# Mutating a minibinder against DNA-deoxyinosine glycosylase

The target is DNA-deoxyinosine glycosylase from Solimonas sp. K1W22B-7.

Target sequence: MSMVQSFAPVADERSTILILGSMPGAASLREEQYYAHPRNQFWWLMGELIGAGPDLPYARRMALLRQHGIAMWDVLARCERPGSLDSSIVEESIVANDFGLFYRRHPKIWRVFFNGSKAQSSYQQYVMPLLDVSDAHIEYQRLPSTSPAHASRPAADKLEAWRAVIGK

Starting binder sequence: MLKGMSAEELIKKFAPEEYKEFLLENLKEVEEFLKNPTKIKVYKEFFAKLEEAGLDSFEVLVFLQKLAAKARNQ

All structures and binding effects here are computed, not measured, and may be mistaken.

## V62M/A69W

In the binder's fifth helix, V62 rests against target M128 and Y140, and A69 against target V133. Weaker or stronger: the binder with V62M/A69W?

Result: Much weaker, by prediction. The variant has no reliable docked position. Larger side chains may crowd the interface, though neither mutation can be singled out. The starting design remains the baseline.

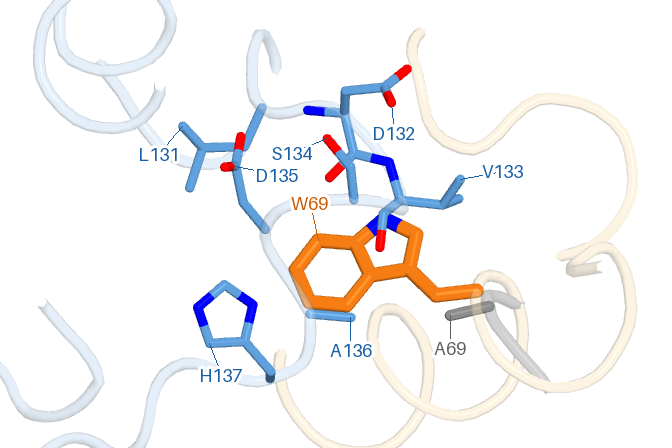
A69W near target V133 and A136, overlaid on the earlier design's pose, with the old side chain gray, the new one orange and target residues blue. The close-ups each come from a single predicted structure, whose polar contacts are dashed; a bond that most other predictions lack is treated as absent in the text.

## Q65R

Binder Q65, on the same helix, hydrogen-bonds to the backbone of target M128. What's the likely effect of Q65R?

Result: Likely a gain in binding. Arginine hydrogen-bonds to the target backbone at L131 and D132 and lies against L131, while binder P37 gains contact with target V133. Its long reach and hydrogen-bond donors probably suit the loop's exposed carbonyls. Q65R joins the baseline.

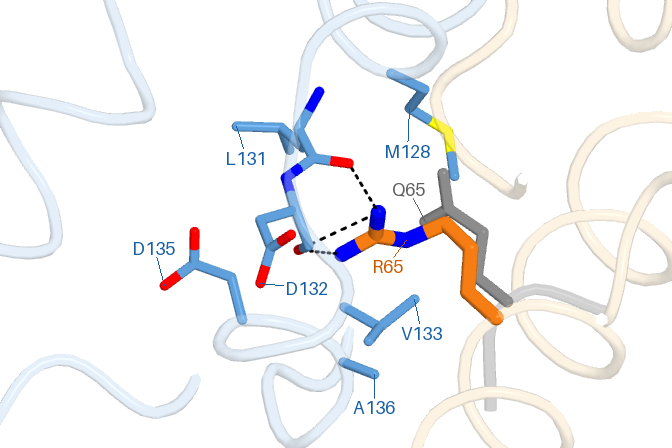
Q65R beside target M128, L131 and D132.

## T38W/R65L

The binder's loop residue T38 only grazes target P129, L131 and D132, while R65 bonds to that loop's backbone. Relative to the baseline, is T38W/R65L a tighter or a looser binder?

Result: Far looser, as modelled. W38 covers target L131, D132 and V133, but L65 merely brushes M128 and A136, and binder P37 loses its contact. The missing backbone bonds are a plausible cause, and both mutations are dropped.

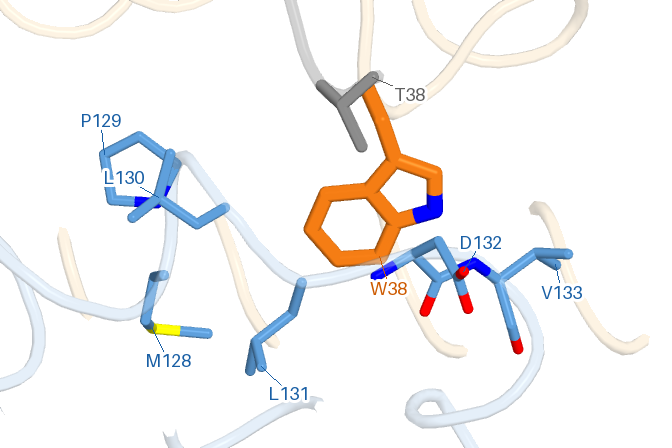
T38W beside target L131, D132 and V133.

## F47H/A69L

Binder F47, in the fourth helix, leans on target Q124, and A69 touches target V133. Consider F47H/A69L. Does it raise, lower, or preserve binding?

Result: It roughly preserves predicted binding. H47 adds a hydrogen bond to target Q124, L69 reaches A136 as well as V133, and binder V62 meets target M128. The extra contacts bring no clear benefit, so the baseline stays.

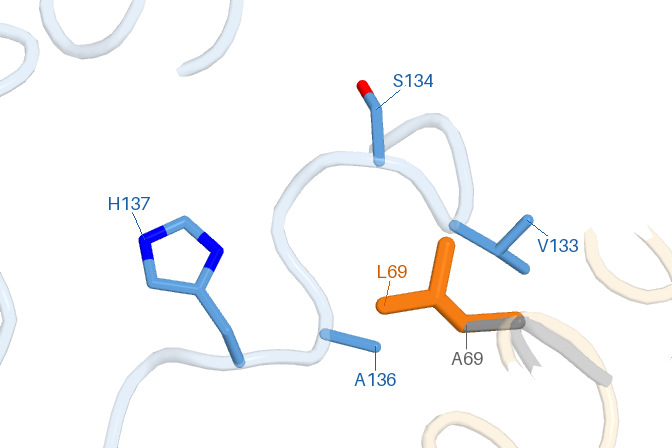
A69L near target V133 and A136.

## Y43F/F46M

In the fourth helix, binder Y43 sits on target M128 and P129, while F46 has no lasting contact with the target. After Y43F/F46M, does the binder bind more or less avidly?

Result: More avidly, the prediction suggests. F43 keeps the same partners and M46 still has none, so contacts don't explain the gain. Shedding a hydroxyl may suit this nonpolar patch, or methionine may improve the binder's own packing. Both mutations are carried forward.

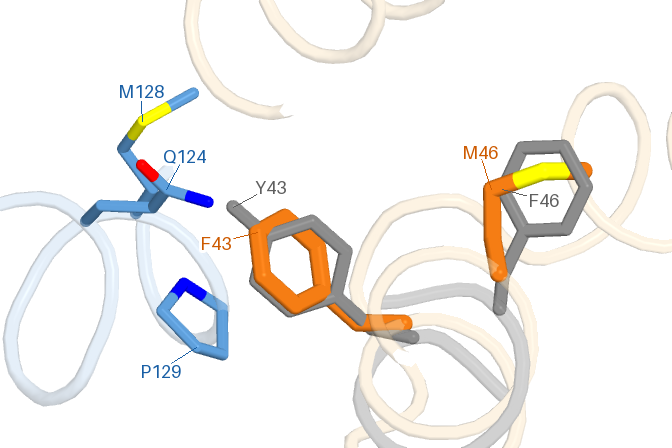
Y43F/F46M with target Q124, M128 and P129.

## S57D/A68I

In the fifth helix, binder S57 hydrogen-bonds to target Q124, and A68 hardly reaches target V133. Weaker or stronger: the binder with S57D/A68I?

Result: Predicted to be much weaker. D57 loses the hydrogen bond, and although I68 meets target V133, binder A69 no longer does. A charge replacing the small hydroxyl may be costly, or isoleucine may shift the helix. Neither is kept.

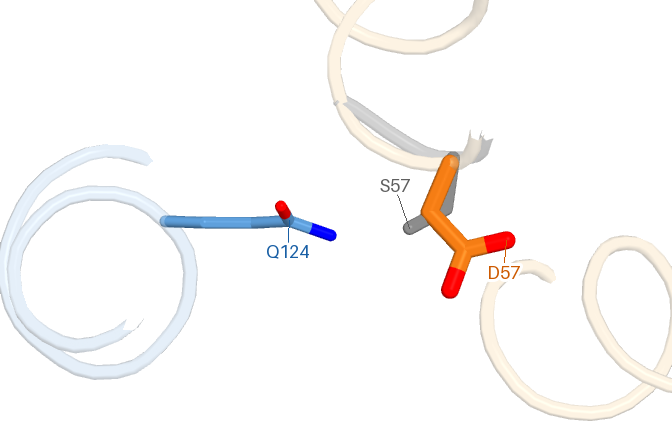
S57D beside target Q124.

## T38Y/F58L

Binder T38 skims the target's loop, while F58, in the fifth helix, nestles among target F114, Q120, Q124, M128 and Y140. What's the likely effect of T38Y/F58L?

Result: Likely a large loss in binding. No dependable pose emerges. Leucine may underfill the space the ring occupied, though tyrosine could also contribute. The baseline is unchanged.

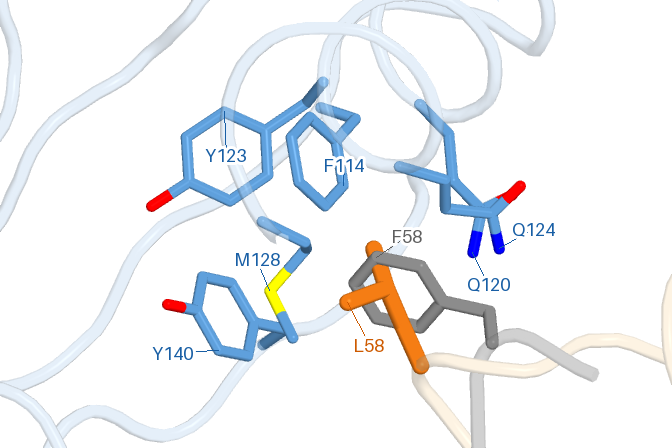
F58L among target F114, Q120, Q124, M128 and Y140.

## F43M/L61W

Binder F43 covers target M128 and P129, and L61, in the fifth helix, touches target Q124. Is F43M/L61W a tighter or a looser binder than the baseline?

Result: Looser, in the model. W61 spreads over target Q124, M128 and P129, but M43 has no stable contact and binder R65 loses its bond to target L131. Tryptophan may displace its neighbours from that patch. The pair is discarded.

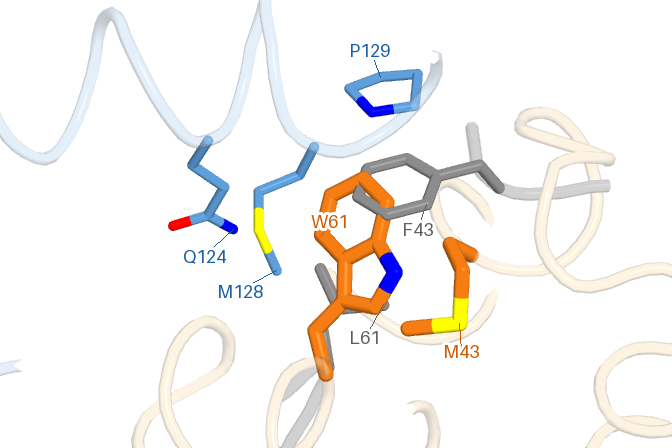
F43M/L61W near target Q124, M128 and P129.

## R72V

Near the end of the fifth helix, binder R72 forms a salt bridge with target D132 and lies against V133. Does R72V raise, lower, or preserve binding?

Result: It lowers predicted binding. Valine scarcely reaches target V133, and binder A69 loses that contact too. A short, neutral side chain probably cannot replace arginine's reach and charge, so R72 stays.

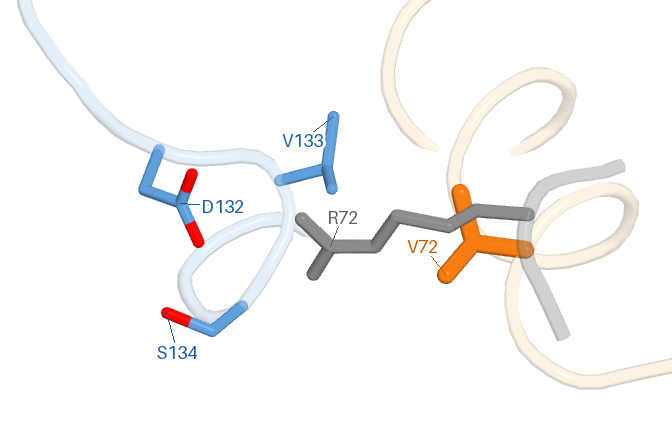
R72V near target D132 and V133.

## P37F/R65F

The binder's loop residue P37 touches target V133, and R65 bonds to the backbone of target L131 and D132. After P37F/R65F, does the binder bind more or less avidly?

Result: Less avidly, by prediction. F37 keeps target V133, and F65 lies along L131, D132, V133, D135 and A136. Binder V62 gains target M128, and binder K66 bonds to the backbone of target A136 and I138. These additions apparently cannot make up for arginine's hydrogen bonds, though F37 may share the blame. Neither mutation is adopted.

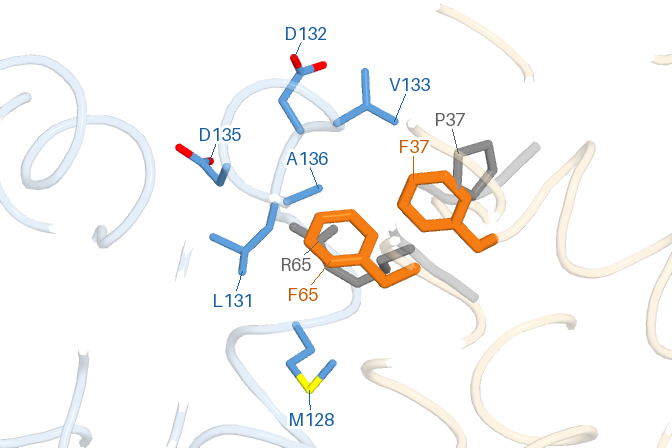
P37F/R65F along target L131, D132, V133, D135 and A136.

## F58M

The ring of binder F58 lies between the target's strand residues F114 and Y140 and helix residues Q120, Q124 and M128. Weaker or stronger: the binder with F58M?

Result: Computed to be far weaker. Methionine retains every partner except target Q120. Since this mutation comes alone, the site seems to need a broad, rigid ring, which also fits the F58L variant. F58 is retained.

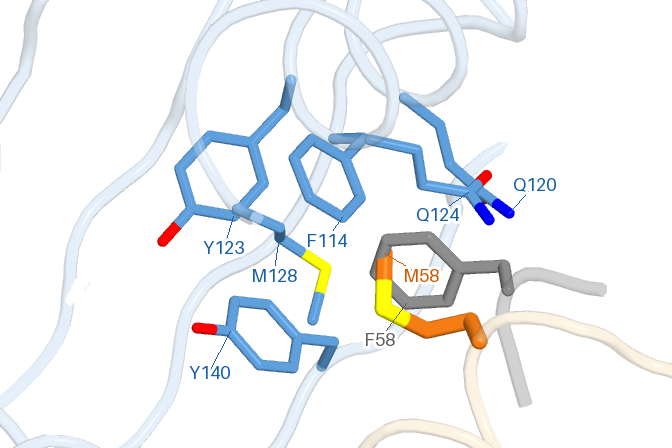
F58M among target F114, Q120, Q124, M128 and Y140.

## K66E

Binder K66, in the fifth helix, rests on target A136. In the starting design it also formed a salt bridge with target E139. What's the likely effect of K66E?

Result: Likely a large loss in binding. Glutamate only grazes target A136. That small change in contact explains little, but repulsion from target E139 and nearby backbone carbonyls could account for the drop. Lysine stays.

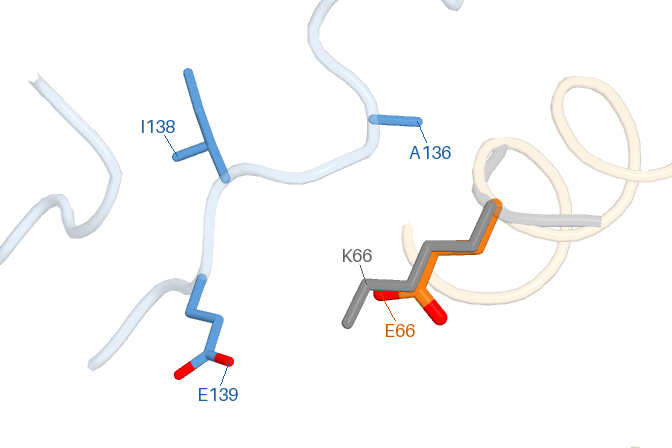
K66E near target A136, I138 and E139.

## R65M

Binder R65 donates hydrogen bonds to the backbone of target L131 and D132. Relative to the baseline, is R65M a tighter or a looser binder?

Result: Predicted to be much looser. M65 touches target V133, and binder K66 gains a bond to the backbone of target A136, but arginine's bonds are gone. This single mutation supports what the leucine and phenylalanine variants suggest: nonpolar contact is a poor substitute here. R65 remains.

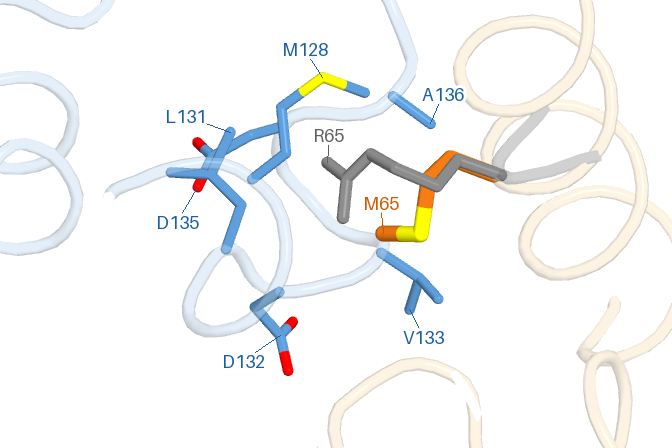
R65M near target L131, D132 and V133.

## L61P

Binder L61 presses on target Q124 from within the fifth helix. Consider L61P. Does it raise, lower, or preserve binding?

Result: It sharply lowers modelled binding. Proline just brushes target M128, while binder S57 loses its bond to target Q124 and binder A69 leaves target V133. Proline lacks the backbone NH that a helix relies on, so it probably distorts this one. The mutation is rejected.

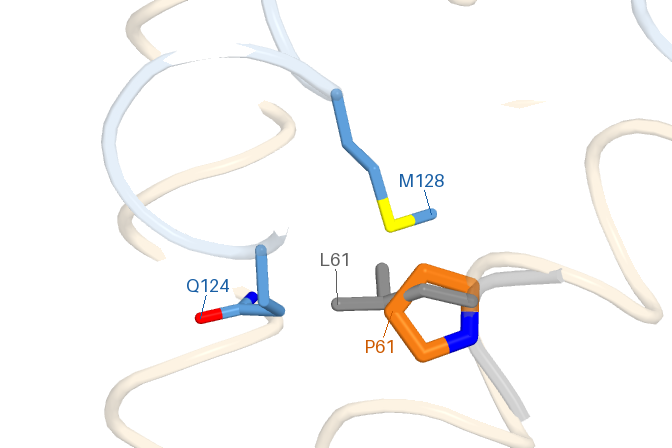
L61P near target Q124 and M128.

## I40V

Binder I40, in the fourth helix, now touches target L130. After I40V, does the binder bind more or less avidly?

Result: Apparently neither; predicted binding looks about the same. Valine, one carbon smaller, only skims target P129 and L130, which suggests that close packing here contributes little. The baseline keeps I40.

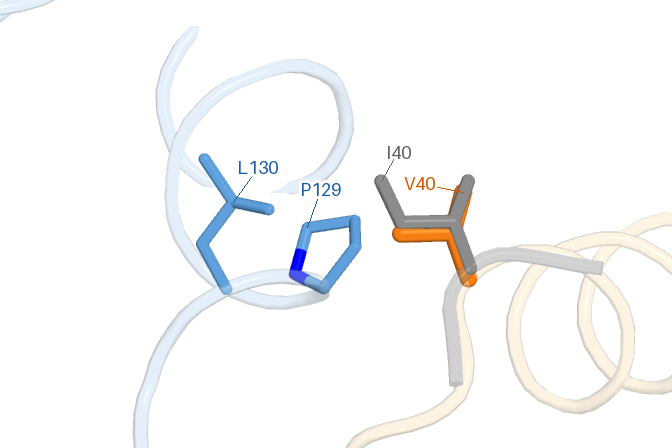
I40V near target P129 and L130.

## P37I/F47N

Binder P37 meets target V133, and binder F47 leans on target Q124. Weaker or stronger: the binder with P37I/F47N?

Result: Stronger, by prediction. I37 contacts both D132 and V133 of the target, and N47 hydrogen-bonds to Q124, although binder K66 leaves target A136. Isoleucine may fit the loop better, and an amide is a natural partner for glutamine. However, H47 also bonded to Q124 in a variant with no gain, so the credit cannot be assigned. Both mutations enter the baseline.

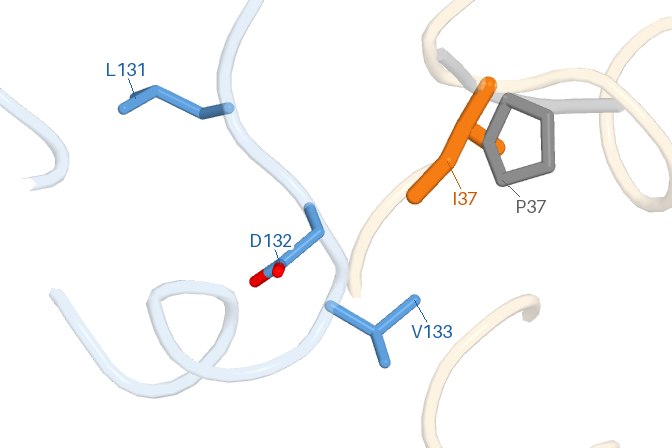
P37I beside target D132 and V133.

## F43M/E51D

In the fourth helix, binder F43 lies on target M128 and P129, and E51 makes glancing contact with target Q124. What's the likely effect of F43M/E51D?

Result: Likely a large loss in binding. M43 keeps both partners, D51 has no persistent contact, and binder I40 loses target L130. These shifts hardly explain so large a drop. Both variants containing F43M fare worse, hinting that the ring matters, but neither isolates it. The baseline stands.

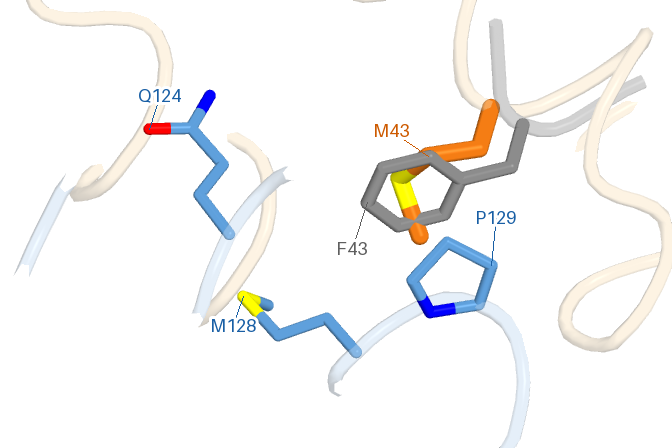
F43M near target M128 and P129.

## What this target wants from a binder

The best design carries P37I/Y43F/F46M/F47N/Q65R. It is predicted to bind far better than the starting design, with a confidently modelled interface.

Final binder sequence: MLKGMSAEELIKKFAPEEYKEFLLENLKEVEEFLKNITKIKVFKEMNAKLEEAGLDSFEVLVFLRKLAAKARNQ

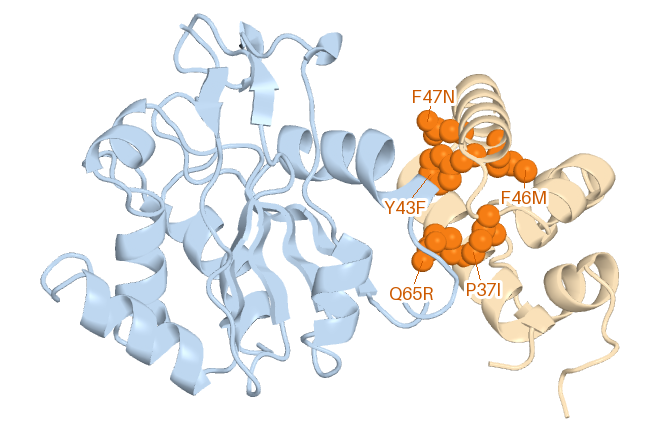
The final complex, with the target pale blue, the binder pale orange and side chains that differ from the start as orange spheres.

The predictions favor phenylalanine at binder position 58, against target F114, Q120, Q124, M128 and Y140, and arginine at 65, bonding to the backbone of target L131 and D132. Around target Q124, they favor small hydrogen-bonding side chains, binder S57 and N47, alongside the nonpolar L61.

Elsewhere the favored design uses nonpolar contacts: binder F43 on target M128 and P129, V62 on Y140, and I37 and A69 on V133. The support for positions 37, 43, 47, 57, 62 and 69 comes only from paired mutations. Binder positions 66 and 72 do better with their long, positive side chains, while 40 tolerates valine.

The predictions argue against replacing the binder's ring at 58, making 65 nonpolar, or putting a negative charge at 66, valine at 72 or proline at 61. Bulk alone is no advantage either: every variant that adds tryptophan is predicted to bind less well, even where it touches more of the target.